Side-chain edits in a minibinder designed against an acyl-CoA thioesterase

The target is an acyl-CoA thioesterase from Candidatus Lokiarchaeota archaeon.

Target sequence: MSDLKDNFVKRLLSVKDSIKVKVRFDDTDAMGVVHFKNYLIYLDDGFVAFMNQIENPVEIAVVKEGIVFPVKKIDIVYENFAKFGDYIIVNTQIKEVGKSSITFLHQMYRKSDNALLAKVECIRLIMNLQTKELLNAQKFLTKYV

Starting binder sequence: SALERLFKKLGLSPEQQELLTRLMERRARRQVRRTDYVDSRNPEEAVAAMMERQARRYLRYLAR

This is the structural model for those sequences.
């Protein structure tokens, strides 16, 4: 019985999602380089897209079940700069499923030359919005299995 | 519309419908700005189209 859920979670560790983001002028600072804060927006877009791909949309979880995913920790290393007019490929995958958390890996590349722009590890909690209680991550991920 | 069908499928209260609409609109606005999905005539029409697309995706999810 629980073997189906365990296998599903293991398969989620192999799922990768990819989105393409166009760098807009408003994303950049005076030197035409993407302001570092906008990489946080890109990783959040990657998170939402990943959750859609595994058929567990963030907006539905919030509205129907009152479940939110606050960020506990972000570890980001910037390797190269992106500029106005660049396209950024944001790859998202689950690195680890904790007790009440999911660690996401986001890797961001400049589309034109595949240069690594940033590598992100983002730990998100699974929390009931009203009670502030932490929820079991595996149970949340497998609630429809 | 797909959004109206989604509200019915989920059995949402008016307050939940308003919240879901606001969340989906916020997401749609970010996606329209961050991709090549741009309606040259009216940005609001592009946002609405994206919201309909998102709603269709969610309906497929719920159909399992």
């Amino acid at each position: 019985m629980s073997d189906l859920k365990d296998n599903f979670v293991k398969r989620l560790l192999s799922v990768k999602d990819s989105i393409k983001v166009k760098v807009r002028f408003d994303d950049t600072d005076a030197m035409g380089v993407v302001h570092f804060k906008n990489y946080l927006i890109y990783l959040d877009d990657g998170f939402v897209a990943f959750m859609n791909q595994i058929e567990n949309p963030v907006e539905i979880a919030v509205v129907k079940e009152g479940i939110v995913f606050p960020v506990k920790k972000i570890d980001i290393v910037y390797e190269n700069f992106a500029k106005f007019g660049d396209y950024i490929i944001v790859n998202t995958q689950i690195k680890e499923v904790g007790k009440s958390s999911i660690t996401f890996l986001h890797q961001m590349y400049r589309k034109s030359d595949n240069a690594l722009l940033a590598k992100v590890e983002c730990i998100r909690l699974i929390m009931n919005l009203q009670t502030k209680e932490l929820l079991n991550a595996q149970k949340f991920l497998t609630k429809y299995v | 519309s797909a959004l109206e069908r989604l509200f019915k499928k989920l059995g949402l209260s008016p307050e939940q419908q308003e919240l879901l609409t606001r969340l989906m609109e916020r997401r749609a606005r970010r996606q329209v700005r961050r991709t090549d999905y741009v309606d040259s005539r009216n940005p609001e029409e592009a946002v609405a189209a994206m919201m309909e697309r998102q709603a269709r995706r969610y309906l497929r999810y719920l159909a399992r």

All structures and outcomes described here come from computation, and none reflects a measured affinity.

The first mutant carries Y58F, in helix 3 of the binder, where the tyrosine rests on target P57 and I60 and hydrogen-bonds to E59. The edit renders the binder more potent in the prediction. Phenylalanine packs against all three residues, which suggests that the ring matters more than the hydroxyl. Y58F enters the parent sequence, the best design so far.

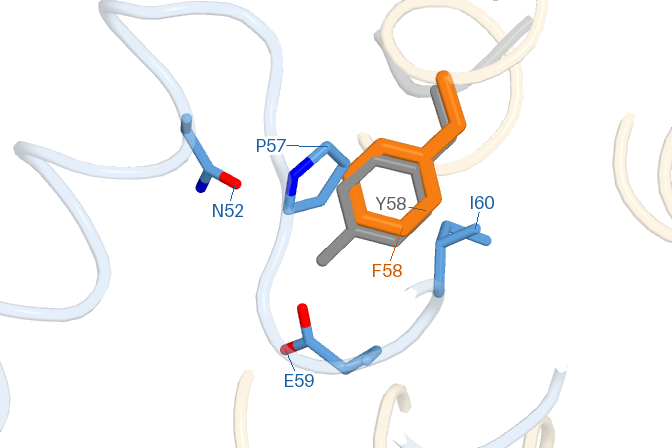
Y58F beside target P57, E59 and I60, with the old side chain gray, the new one orange and target residues blue. Here and below, any dashes link polar atoms that lie close in one sampled model; the text follows the consensus of the predictions, so the two can differ.

L10K alters a helix 1 leucine that contacts target I60 and hydrogen-bonds through its backbone to target K64. Computed scoring places this mutant far below the parent sequence. No reliable binding pose emerges, probably because a charged group suits neither the hydrophobic isoleucine nor the neighboring lysine.

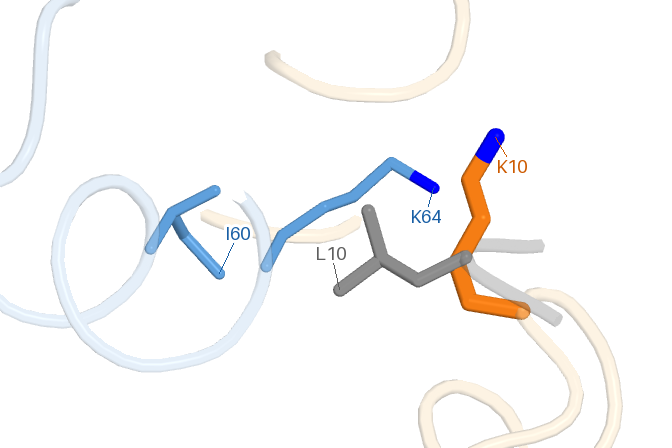
L10K with target I60 and K64.

In helix 2, L20I replaces a leucine lying against target E59, I60 and V63. The edit appears in the model to impair binding severely, and the binder's placement becomes uncertain. Both residues are hydrophobic, so shape is the likely cause: isoleucine branches next to the backbone, which may hinder its fit.

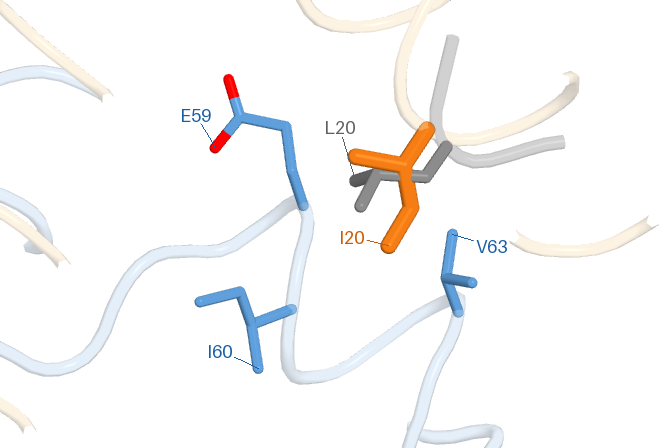
L20I with target E59, I60 and V63.

F58A removes the ring that covers target P57, E59 and I60. Relative to the parent sequence, it greatly weakens the predicted association. The model finds no dependable pose, presumably because a methyl group leaves most of this patch uncovered.

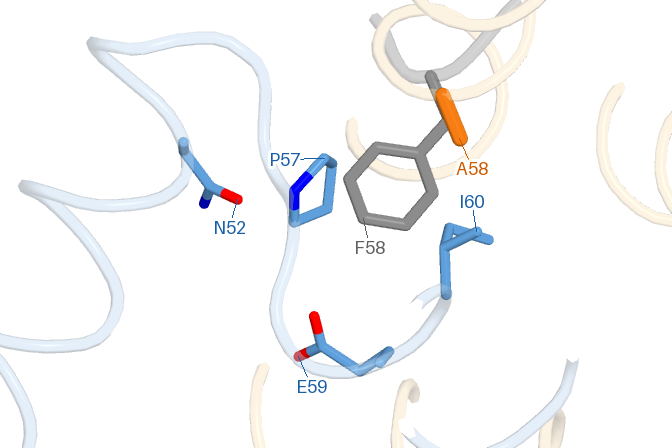
F58A with target N52, P57, E59 and I60.

D36L changes a binder loop aspartate that forms a salt bridge with target K22 and both packs on and hydrogen-bonds to Y87. With this edit, the modelled interaction is badly undermined. Leucine merely leans on K22, and the loss of the carboxylate's polar bonds is the likely cost.

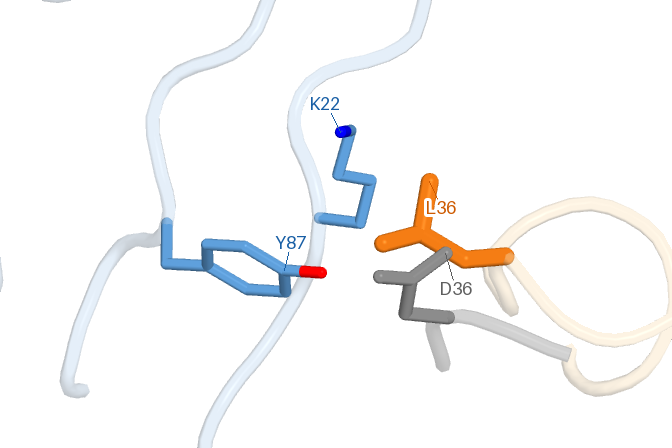
D36L with target K22 and Y87.

F58L puts an aliphatic side chain in place of the ring on target P57, E59 and I60. It renders the binder much less potent in the prediction, with no trustworthy pose. Since tyrosine and phenylalanine both serve where alanine and leucine do not, the site seems to need a broad aromatic face.

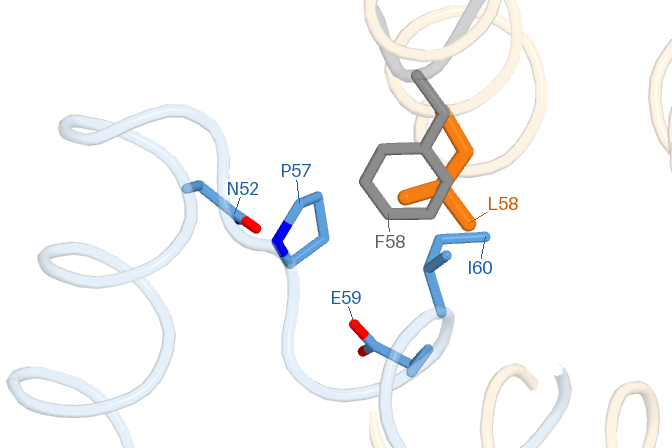
F58L with target N52, P57, E59 and I60.

L20M returns to the helix 2 leucine on target E59, I60 and V63. Its computed standing is above that of the parent sequence. Methionine keeps the same partners, although binder L23 loses contact with E59. An unbranched, flexible chain may follow this surface better than either leucine or isoleucine. The edit is carried forward.

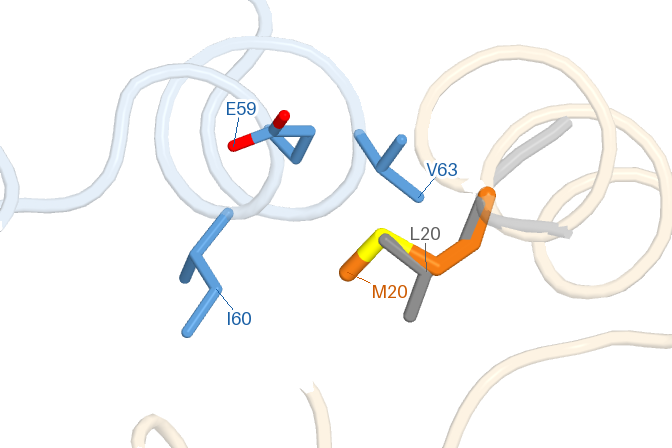
L20M with target E59, I60 and V63.

R64K edits the binder's last residue, which packs against target E55 and forms a salt bridge with it. The edit appears to have essentially no effect on predicted binding. Lysine makes no lasting contact with the target, so this terminal pairing probably contributes little. The parent sequence keeps R64.

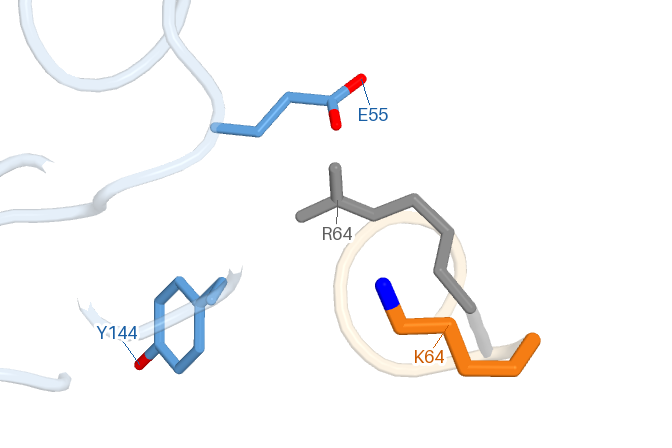
Binder R64K with target E55 and Y144.

T35D alters a binder loop residue whose backbone hydrogen-bonds to target R24. The modelled association is far weaker than that of the parent sequence. The new aspartate forms a salt bridge with target K22, but binder D36 loses its own bridge to that lysine and binder R34 its backbone bond to it. Binder L10 also leaves target I60, while binder R33 gains packing on R24. The added charge seems to compete for K22 and disturb the loop.

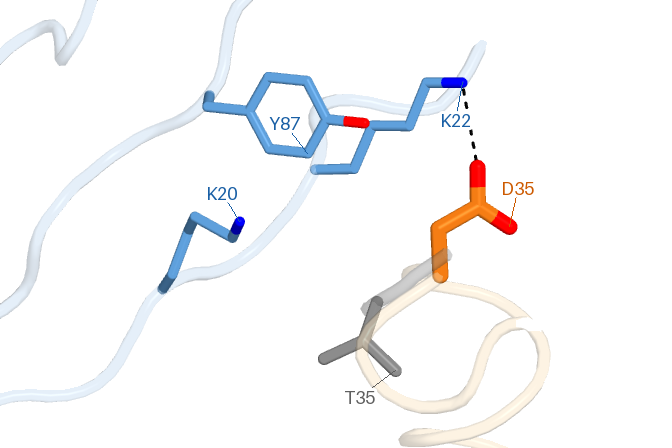
T35D with target K20, K22 and Y87.

Q16R replaces a helix 2 glutamine that rests on target V63 and hydrogen-bonds to its backbone. The edit sharply undermines the computed interaction. Arginine only grazes V62 and V63, while binder M20 loses its packing on target I60 and binder R64 its packing on E55. The shorter, neutral amide probably helps seat the helix.

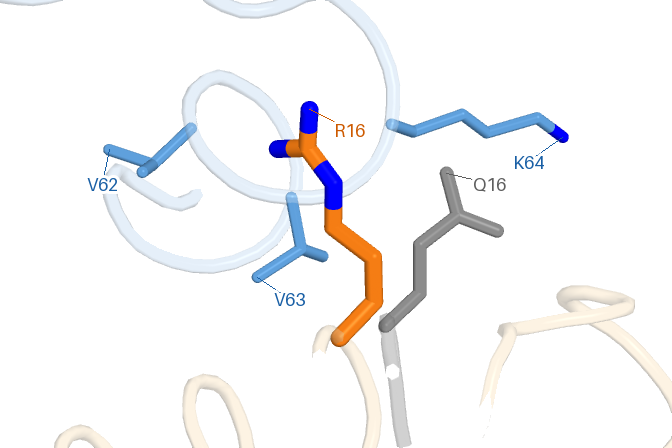
Q16R with target V62, V63 and K64.

Further along helix 2, R27K exchanges an arginine that contacts target V48 and forms a salt bridge with E59. It renders the binder far less potent in the model. Lysine still touches V48 but loses the bridge, suggesting that positive charge is no substitute for a well-placed polar bond.

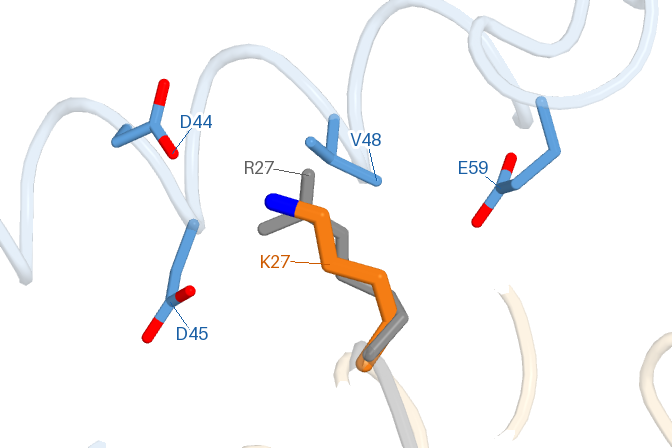
R27K with target D44, D45, V48 and E59.

Y61M changes a helix 3 tyrosine that lies on target N52, E55 and P57 and hydrogen-bonds to the N52 backbone. The prediction places the mutant about level with the parent sequence. Methionine gives up N52 but retains E55 and P57, so that packing may be sufficient here. Y61 stays.

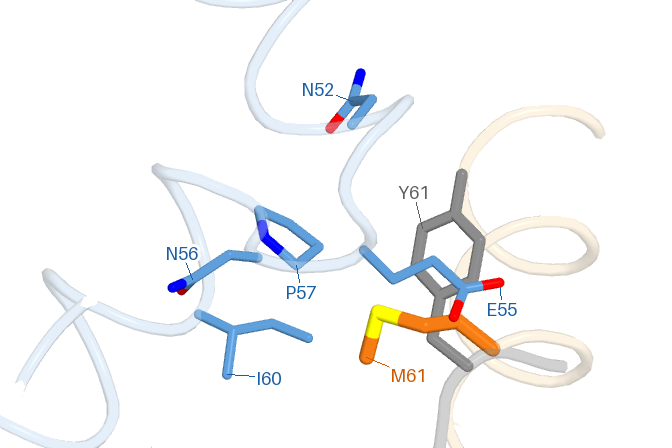
Y61M with target N52, E55, N56, P57 and I60.

D36V revisits the loop aspartate bonded to target K22 and Y87. The edit appears to impair predicted binding greatly, and no convincing pose is found. Valine, like leucine, can supply neither the salt bridge nor the hydrogen bond, which plausibly explains both results.

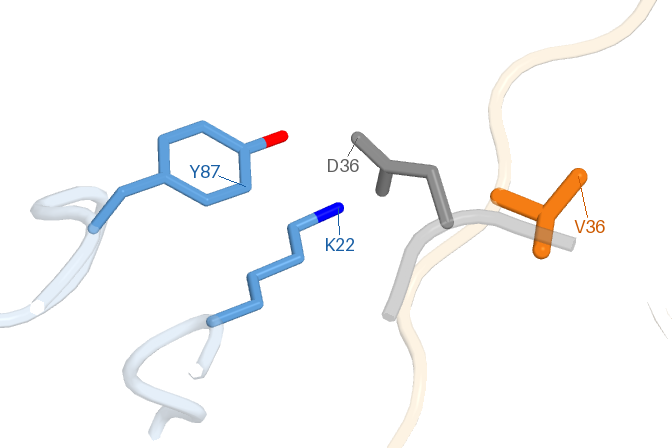
D36V laid onto the parent sequence's pose, with target K22 and Y87.

R33Y, near the end of helix 2, replaces an arginine that meets target R24 only through a backbone hydrogen bond. Relative to the parent sequence, it strengthens the computed association. Tyrosine keeps that bond and also packs on R24, while binder R30 gains packing on target D45 and binder R64 on target Y144. A ring probably makes a better neighbor for R24 than another positive charge. R33Y is retained.

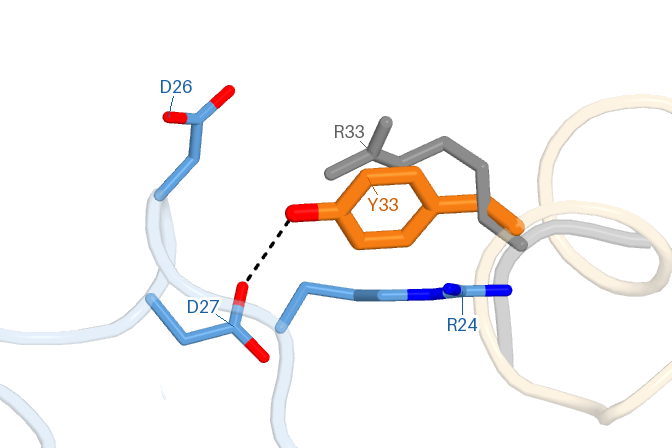
R33Y with target R24, D26 and D27.

T35G strips the side chain from the loop threonine whose backbone bonds to target R24. The predicted interaction is undermined, though less than with T35D. Glycine only brushes K22 and R24, and binder R34 loses contact with target V21. Threonine may hold the loop in a shape that neither replacement preserves.

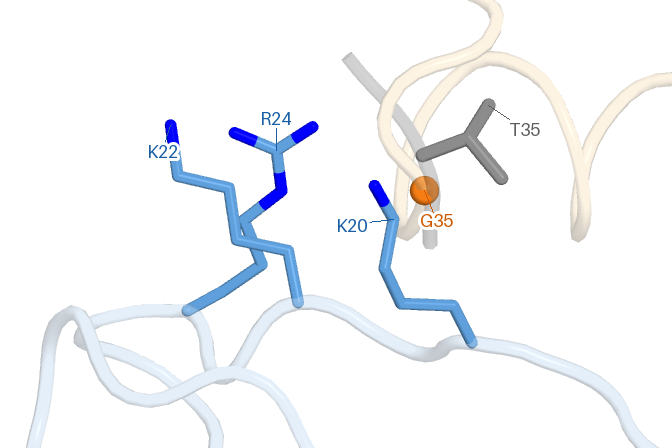
T35G with target K20, K22 and R24.

R27S shortens the helix 2 arginine that touches target V48 and pairs with E59. It renders the binder more potent in the model. Serine hydrogen-bonds to E59, binder L23 regains contact with that glutamate, and binder L10 and L12 gain packing on target K64. Arginine and serine both bond to E59 where lysine does not, and the smaller residue may also let the helices settle more snugly. R27S joins the parent sequence.

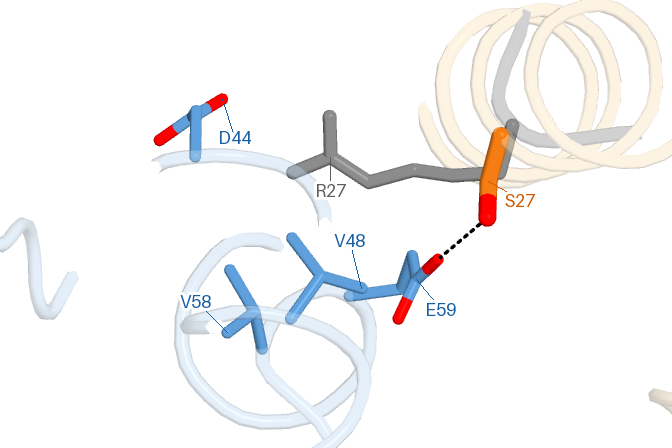
R27S with target D44, V48, V58 and E59.

R64K is tested in this updated background, where the terminal arginine packs on target E55, forms a salt bridge with it and hydrogen-bonds to its backbone. The mutant's computed standing is about level with the parent sequence. Lysine now keeps the packing and the bridge but lacks the backbone bond, again suggesting a tolerant position. The edit is not adopted.

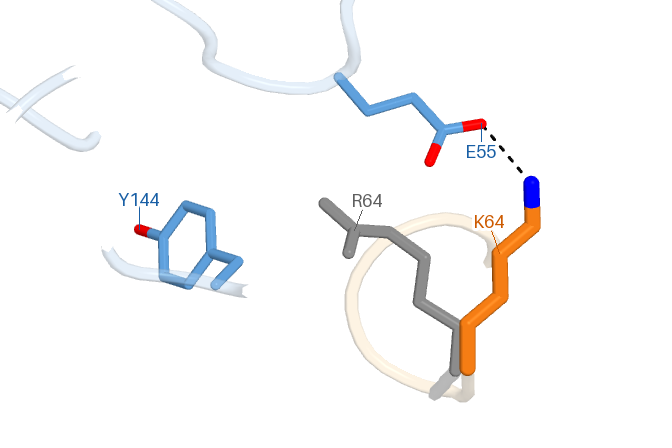
Binder R64K in the updated parent sequence, with target E55 and Y144.

The best design overall combines L20M, R27S, R33Y and Y58F. It is predicted to bind far better than the starting design, and its interface is modelled with confidence.

Final binder sequence: SALERLFKKLGLSPEQQELMTRLMERSARRQVYRTDYVDSRNPEEAVAAMMERQARRFLRYLAR

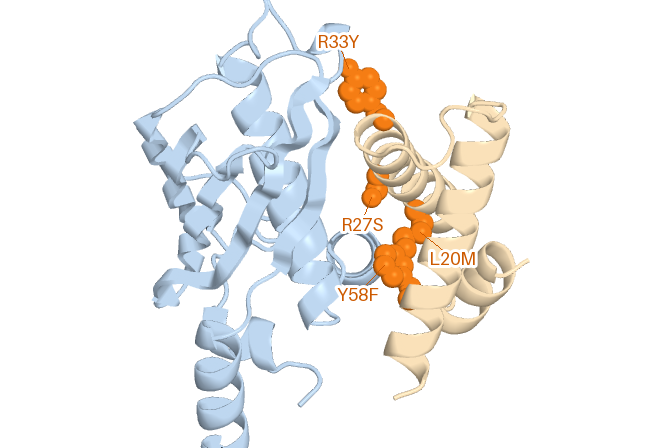
The final complex, with the target pale blue, the binder pale orange and side chains that differ from the start as orange spheres.

The predictions favor a binder that covers the target's P57 to K64 stretch with well-fitted, largely hydrophobic side chains: phenylalanine at binder position 58, methionine at 20 and leucine at 10. Neutral polar residues complete this patch, with glutamine at 16 bonding to the backbone of target V63 and serine at 27 to target E59. Around target K22, R24 and Y87, they favor tyrosine at binder position 33, threonine at 35 and aspartate at 36. Binder positions 61 and 64 tolerate the replacements tried.

The features predicted to be worth avoiding are a small or aliphatic residue at 58, branching next to the backbone at 20, positive charge at 10 or 16, lysine at 27, glycine or a competing acid at 35, and a hydrophobic residue at 36. Chemical similarity is a poor guide on this surface, where conservative edits such as L20I and R27K carry large computed penalties.